An antibody Fv against acyl-coenzyme A thioesterase 13

The target was acyl-coenzyme A thioesterase 13 from Carex littledalei, possibly a single domain of it: MREELNREQSLSEWAKEGRRWLEASSALGSKIATGGEEVLRALWKGEGGMFNALGLPDLLVSLVENGCARCTLRIPLHLTDENGNWHTGSIAAAIDDVCAAAIVSADGILKISVDFNLSYFSHAKFNEVVEMESRVVEKKGMLTAVVAEVRRKSTGELVAIGRQWMSASKGKKVANSRL

The starting design was an antibody Fv: VH: EVQLVESGGGLIQPGGSLRLSCVVSGFDINTFYMSWIRQAPGKGLEWVSVIRTISPNSYADSVKGRFTISRDSSQNTLYLQMNSLRAEDTAVYYCARGGGAFDAWGQGTLVTVSS VL: DIQMTQSPSPLSASVGDRVTITCQASQDISDDLNWYQQKPGKAPKLLIHDADKLEAGVPSRFSGSGSGTDFTFTISSLQPEDIATYYCQQHVGDVRTFGGGTKVEIK

The predicted pose of the binder on its target:
Amino acid sequence: MREELNREQSLSEWAKEGRRWLEASSALGSKIATGGEEVLRALWKGEGGMFNALGLPDLLVSLVENGCARCTLRIPLHLTDENGNWHTGSIAAAIDDVCAAAIVSADGILKISVDFNLSYFSHAKFNEVVEMESRVVEKKGMLTAVVAEVRRKSTGELVAIGRQWMSASKGKKVANSRL
Amino acid sequence: EVQLVESGGGLIQPGGSLRLSCVVSGFDINTFYMSWIRQAPGKGLEWVSVIRTISPNSYADSVKGRFTISRDSSQNTLYLQMNSLRAEDTAVYYCARGGGAFDAWGQGTLVTVSS
Amino acid sequence: DIQMTQSPSPLSASVGDRVTITCQASQDISDDLNWYQQKPGKAPKLLIHDADKLEAGVPSRFSGSGSGTDFTFTISSLQPEDIATYYCQQHVGDVRTFGGGTKVEIK
């Protein structure tokens, strides 16, 4: 009973940490969406790099716990290509963020991508809403496998699938290195 | 052409079990969320369940613990296992494509739970 | 659970009339609201998703509007084939709930 209660408290704190990871990404995306080119230039010159510039504005997080994460995104204009389609690089960044939240919710630590596979099935456009889900599926030593799917929120039509192997950063705590 | 065809409905006594099937054609069942919705005779629509691939499936409170949604990807078929049936489960059960909005529906299959 | 209240129910109108149905959510659901048409003995048909987005092949006389808690469904000029029951449905969070339905009849 005492051990079971302590495990439940750790999982609860890890779920909060995973949610904070996604919320930090969403806050950055909102700054980019409102600050435009000046914010992007500052991030490009700074420690965050271009990957952080693809942050996801206005995420609505519905689940982060036990190695699973689920959230929704209304696709903003600045993440789309010239045809109004959600840019494939931005989709990759979104999957990486949601996978990181799942890992943090399972392990309490942030991990780094060492293998990343993507498949694209359909386009999502400016102002459409997508649902993104991820789950830890395997652990081998320092490596953790995570799968993710991006689907239209309305029908669940598949937009993209991602799979990652991620490695532990020794001793590193969650989200301190985000931006 | 998108088609959804339900089967497995019938008359069952309270406490009994039934498994509904929905054979899907015109799309791969794994490329959309899939749901069950029911309608009691002369009543409105009630969402029952949605099946997901990554995160857990969702159920209406009225059926939690008694009903299980599942699928067989190789047969392009959705299932609803209904256990511990009650009179209030009497309804036409629809198979539907979607999880938030239901953009394709089957014809429905009638389940009658009566002693 | 989020309760959805539709009004009026029932509704009688003449061919050519503008018909308006309202749907009220018990809490903020943003624009996560859909409208369905169901004719007797038939499965429901999705007409509008996410408050105001018309499904392909749905006649332009159908429209939706609203956000938050108050939503409106409109038929600009009622046709005989529009006699049906109309349902709203929300999809915020994990649980979906339908309104009680509005049966539209000819006077």

The site was a highly charged patch of strands, bearing Arg70, Arg74, Glu131, Glu133, Glu149 and Arg151, beside a loop running from Lys153 to Leu158. Numbering is sequential along each chain. Antibody residues are marked heavy or light, and unmarked residues belong to the target.

Every structure and outcome here came from computer prediction, and none was confirmed by experiment. Each round mutated the best design so far, called the reference, and was compared with it.

1. We begin in CDR-L3 with light H91Y. The histidine had rested against Lys153, hydrogen bonding to it through both side chain and backbone. Predicted binding improved, and this became the reference. The tyrosine gave up those bonds in this model but lay against both Lys153 and Ser154, so broader coverage of the loop may explain the gain. It came even though heavy Arg52 lost its salt bridges to Glu131 and Glu133.

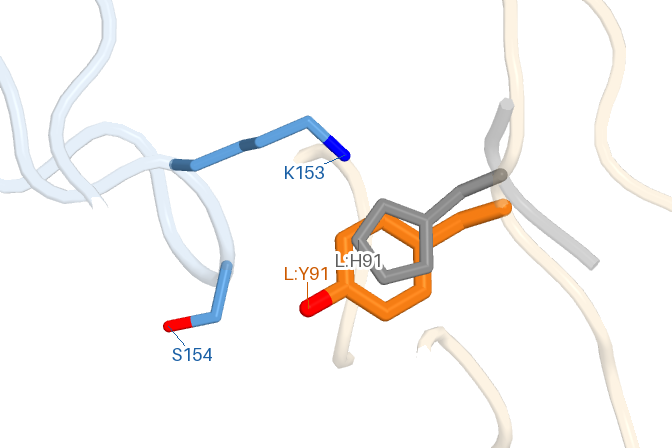
Light H91Y near Lys153 and Ser154, with the old side chain gray, the new one orange and target residues blue, as in all the close-ups. Dashes in these pictures mark polar contacts in a single prediction; the text counts only contacts that most of the models share.

2. Heavy G98D placed an acid in CDR-H3, where the glycine had only grazed Thr155. The predicted loss was large, and the reference stayed. The variant could not be placed on the target with confidence, so there were no contacts to interpret. Perhaps CDR-H3 needed the glycine's small size or flexibility to present its backbone to the target loop.

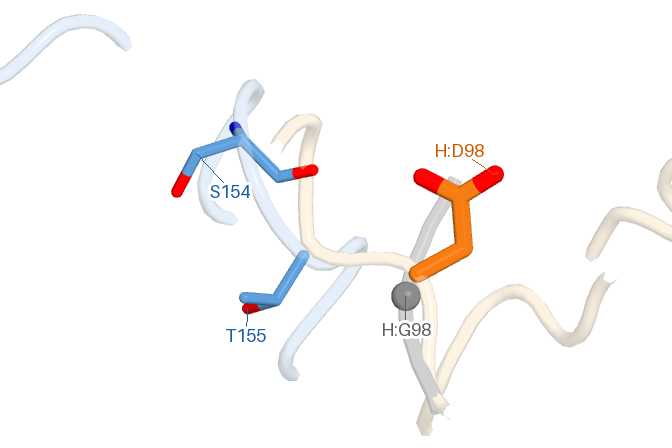
Heavy G98D, laid onto the earlier design's pose, beside Ser154 and Thr155.

3. Heavy R52Y and I54L came together in CDR-H2. The arginine had sat near the like charge of Arg70, while the isoleucine touched Glu133, Ser134 and Glu149 and made a backbone hydrogen bond to Arg135. The pair brought a predicted gain and was carried forward. Heavy Tyr52 lay across Arg70, Glu131 and Glu133, and heavy Leu54 reached Val147 and Ala148 and added a backbone bond to Glu133. Less repulsion and a snugger nonpolar fit were both plausible, but their shares could not be separated.

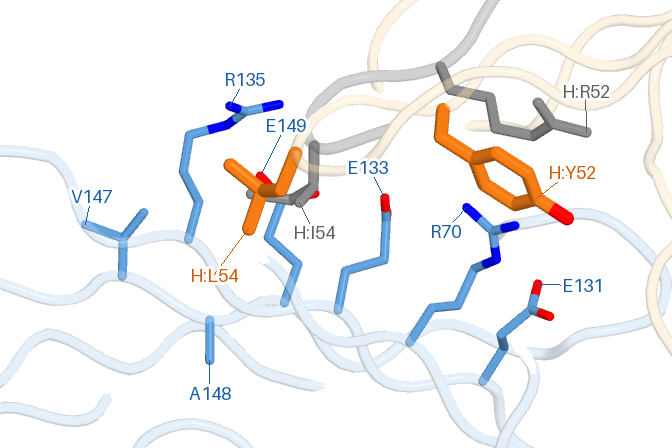
Heavy R52Y and I54L with Arg70, Glu131, Glu133, Arg135, Val147, Ala148 and Glu149.

4. Heavy Y52N exchanged the ring covering Arg70, Glu131 and Glu133 for a small amide. Predicted binding was reduced, and the tyrosine was kept. The asparagine found no stable contact, and heavy Leu54 lost its backbone bond to Glu133. Removing a positive charge was apparently not enough here: the side chain also seemed to need reach.

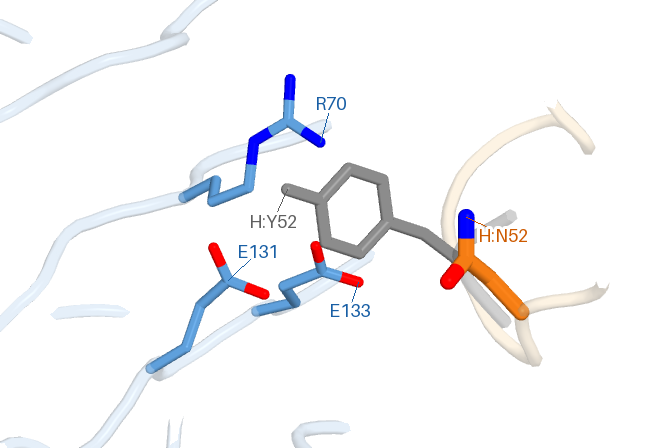
Heavy Y52N with Arg70, Glu131 and Glu133.

5. Heavy S55A and light Y91F each removed a hydroxyl. The serine had hydrogen bonded to Arg70 and Glu133, and the tyrosine had covered Lys153 and Ser154, with a backbone bond to the lysine. The result was a large predicted loss, and neither mutation was kept. The phenylalanine preserved the tyrosine's contacts, whereas the alanine hardly reached its partners. That cast suspicion on the missing serine hydroxyl, though the pairing prevented a firm assignment.

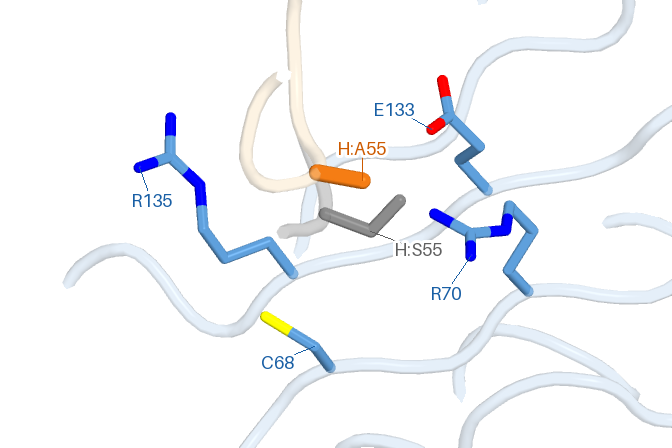
Heavy S55A with Cys68, Arg70, Glu133 and Arg135.

6. Next, heavy Y33H and Y52H turned two tyrosines into histidines. Heavy Tyr33 had hydrogen bonded to Glu131 and lain against Arg151, Lys153, Thr155 and Gly156, while heavy Tyr52 covered Arg70 and the neighboring glutamates. Predicted binding fell, so the reference stood. Heavy His52 stayed on Arg70 and Glu133 and hydrogen bonded to Glu131, but heavy His33 no longer reached Glu131 or Lys153. The smaller rings may have filled the space less well.

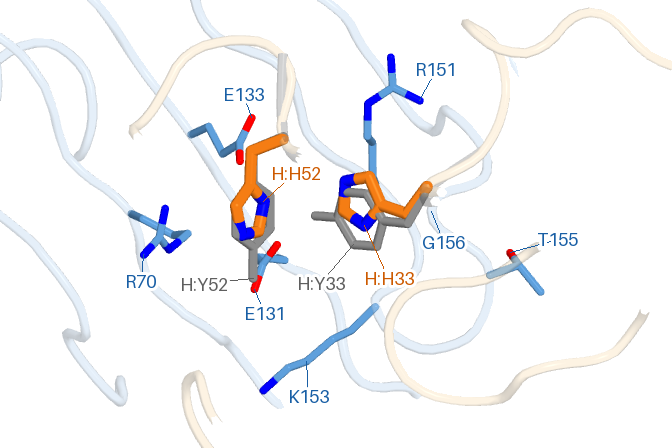
Heavy Y33H and Y52H with Arg70, Glu131, Glu133, Arg151, Lys153, Thr155 and Gly156.

7. Heavy Y52R restored the original arginine in place of the ring over Arg70, Glu131 and Glu133. With it came heavy A101Y, where the alanine had bonded to Ser154 backbone to backbone. Predicted binding was essentially unchanged, and the reference remained. The arginine formed a salt bridge with Glu131 but again faced Arg70, while the new tyrosine kept the backbone bond and leaned on Ser154 and Thr155. The two effects may have cancelled, or both may have been small.

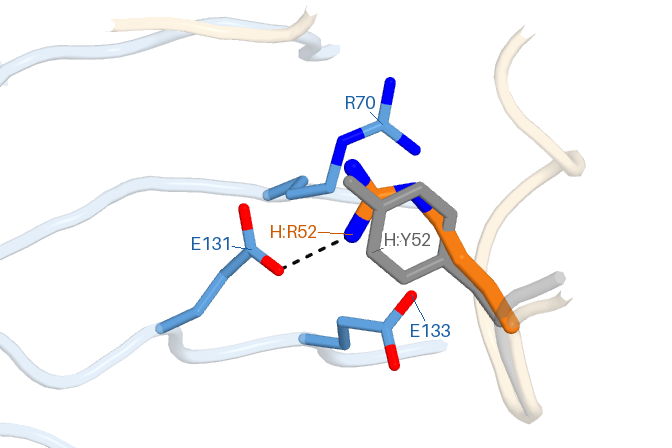
Heavy Y52R with Arg70, Glu131 and Glu133.

8. Heavy D103R reversed a charge that only brushed Thr155, and light D32E lengthened an acid paired with Arg74. Predicted binding improved, making this the new reference. Heavy Arg103 still scarcely met the target, but light Glu32 formed salt bridges with both Arg74 and Lys153. Its extra methylene offered the more visible explanation, although neither mutation was tested alone.

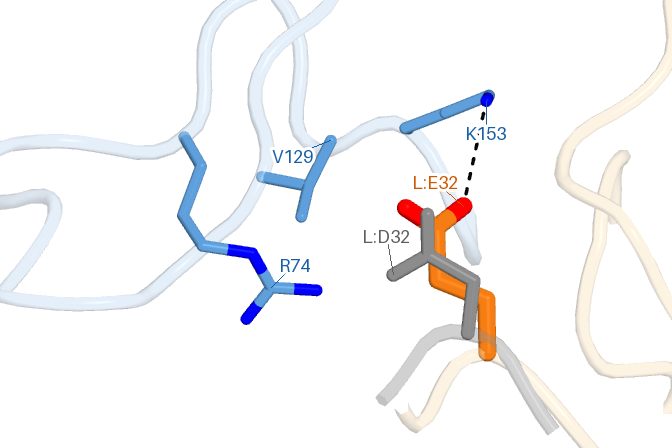
Light D32E with Arg74, Val129 and Lys153.

9. Heavy T53N altered a threonine that touched and hydrogen bonded to Glu149. There was no clear predicted gain or loss, and the threonine stayed. The asparagine made the same contacts, suggesting that either compact hydrogen bond donor could serve this glutamate.

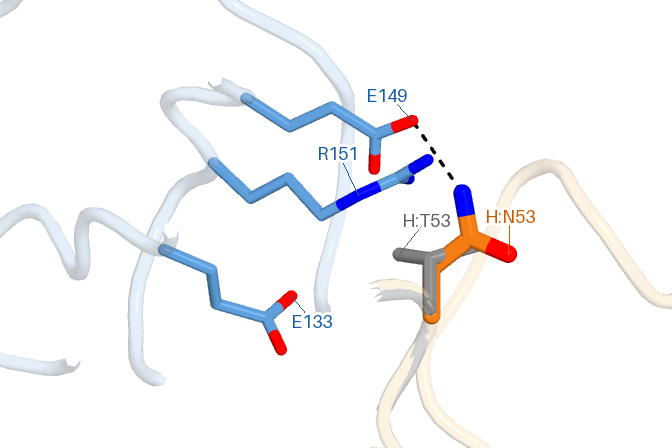
Heavy T53N with Glu133, Glu149 and Arg151.

10. Heavy T53Q put a longer amide at that same Glu149 contact, alongside heavy G99R, at a glycine whose backbone had bonded to Ser154. A predicted loss followed, and both were dropped. The glutamine touched Glu149 and Arg151 but lacked the hydrogen bond to Glu149. The arginine gained a salt bridge to Glu131, yet sat near the positive Lys153 and lost the Ser154 bond. Either mutation could have been responsible.

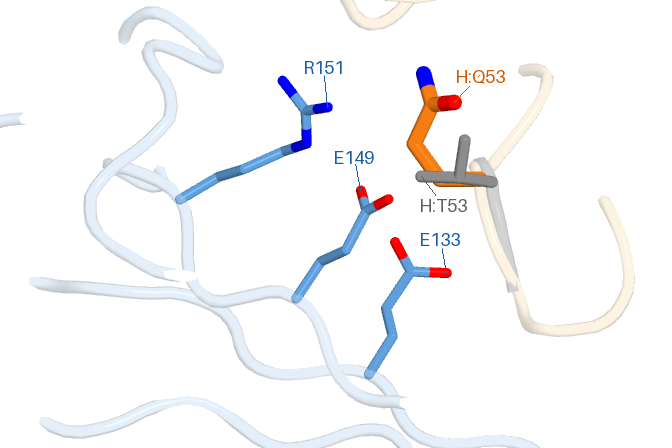
Heavy T53Q with Glu133, Glu149 and Arg151.

11. Heavy Y52R and light Y91H returned two starting residues, replacing the tyrosines that covered Arg70, Glu131 and Glu133 on one side and Lys153 and Ser154 on the other. Predicted binding was reduced, and both tyrosines were retained. The arginine again combined attraction to Glu131 with repulsion from Arg70, and the histidine held only a backbone bond to Lys153. Losing coverage of the loop was a plausible cost, consistent with round 1, though the arginine may have contributed.

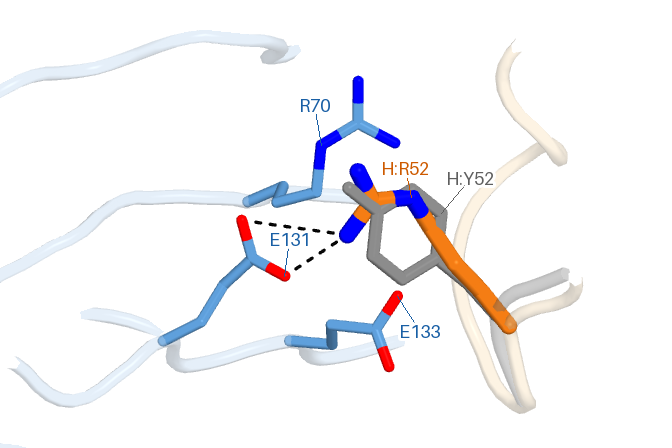
Heavy Y52R with Arg70, Glu131 and Glu133.

12. Heavy S55P replaced the serine that hydrogen bonded to Arg70 and Glu133, including a backbone bond to the glutamate. Predicted binding was sharply reduced, leaving the reference in place. The proline made only glancing contact with Arg70, and heavy Leu54 lost Val147 and its bond to Arg135. With neither a hydroxyl nor a backbone NH, proline probably both broke the local bonding and distorted CDR-H2.

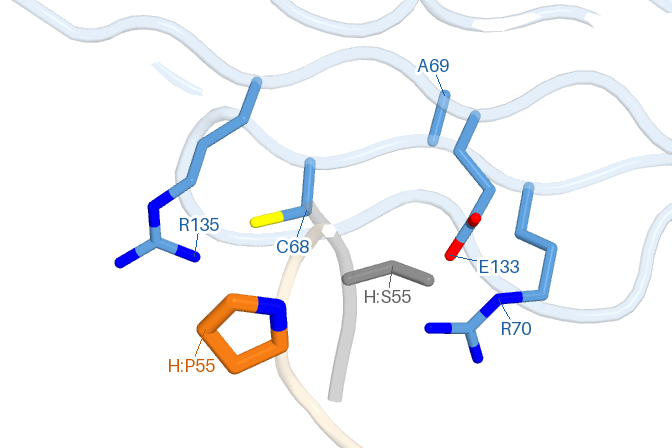
Heavy S55P with Cys68, Ala69, Arg70, Glu133 and Arg135.

13. Heavy S55T added a methyl group to the same serine between Arg70 and Glu133. Predicted binding held about level, so the serine stayed. The threonine preserved the hydrogen bonds and also touched Cys68. Set beside alanine and proline, this suggested that the position needed a hydroxyl and could tolerate a little extra bulk.

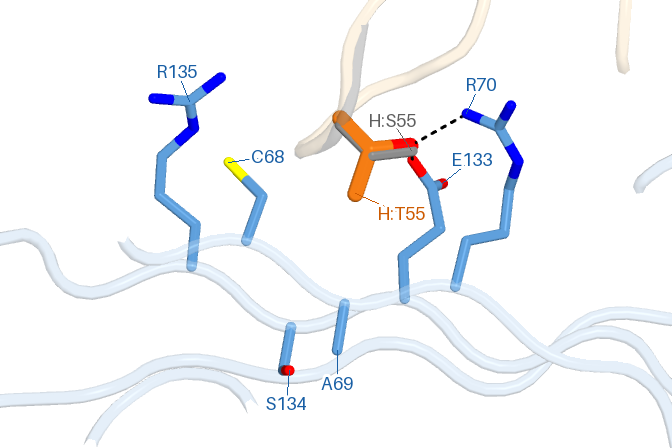
Heavy S55T with Cys68, Ala69, Arg70, Glu133, Ser134 and Arg135.

14. Light S30A changed a serine hydrogen bonded to Arg74, and light V92I enlarged a valine whose backbone bonded to Lys153. Together they left predicted binding about the same and were not adopted. The alanine lost the hydrogen bond, while the isoleucine kept its backbone bond and reached Leu60. These contacts may have been minor, or one may have compensated for the other.

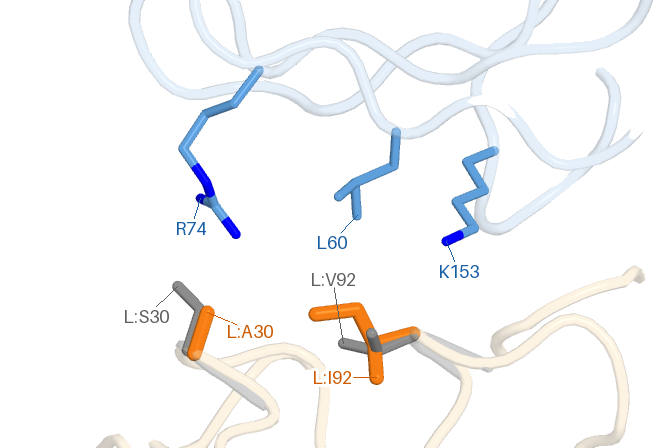
Light S30A and V92I with Leu60, Arg74 and Lys153.

The best design was therefore the reference from round 8, carrying heavy R52Y, I54L and D103R with light D32E and H91Y. It showed a large predicted gain over the start and a confidently modelled interface.

Its sequence was: VH: EVQLVESGGGLIQPGGSLRLSCVVSGFDINTFYMSWIRQAPGKGLEWVSVIYTLSPNSYADSVKGRFTISRDSSQNTLYLQMNSLRAEDTAVYYCARGGGAFRAWGQGTLVTVSS VL: DIQMTQSPSPLSASVGDRVTITCQASQDISDELNWYQQKPGKAPKLLIHDADKLEAGVPSRFSGSGSGTDFTFTISSLQPEDIATYYCQQYVGDVRTFGGGTKVEIK

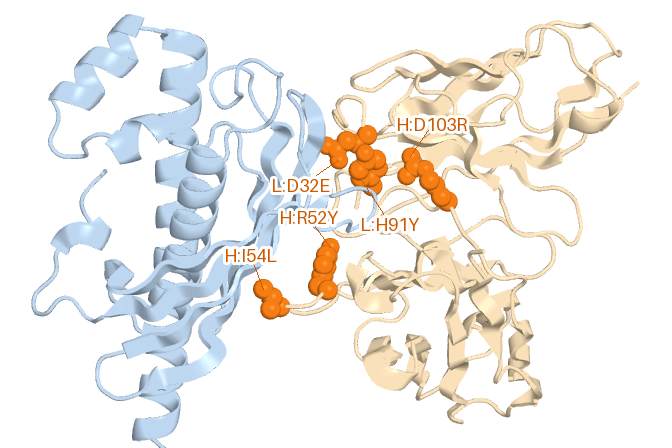
The final complex, with the target pale blue, the antibody pale orange and side chains that differ from the start as orange spheres.

So what did this target want? On the strands, the predictions favored a small hydroxyl side chain, serine or threonine, at heavy 55 to bridge Arg70 and Glu133. They favored a compact donor at heavy 53 for Glu149, and tyrosine at heavy 52 together with leucine at heavy 54 to cover the surface from Arg70 to Val147.

Around the loop, they favored tyrosines at heavy 33 and light 91, and CDR-H3 glycines that let the backbone meet Ser154. Glutamate at light 32, tested only with arginine at heavy 103, spanned Arg74 and Lys153.

The predictions argued most strongly against aspartate at heavy 98 and designs lacking the heavy 55 hydroxyl, and also against a short side chain at heavy 52. Designs that placed arginine against Glu131 brought no predicted gain, perhaps because Arg70 or Lys153 lay so close by.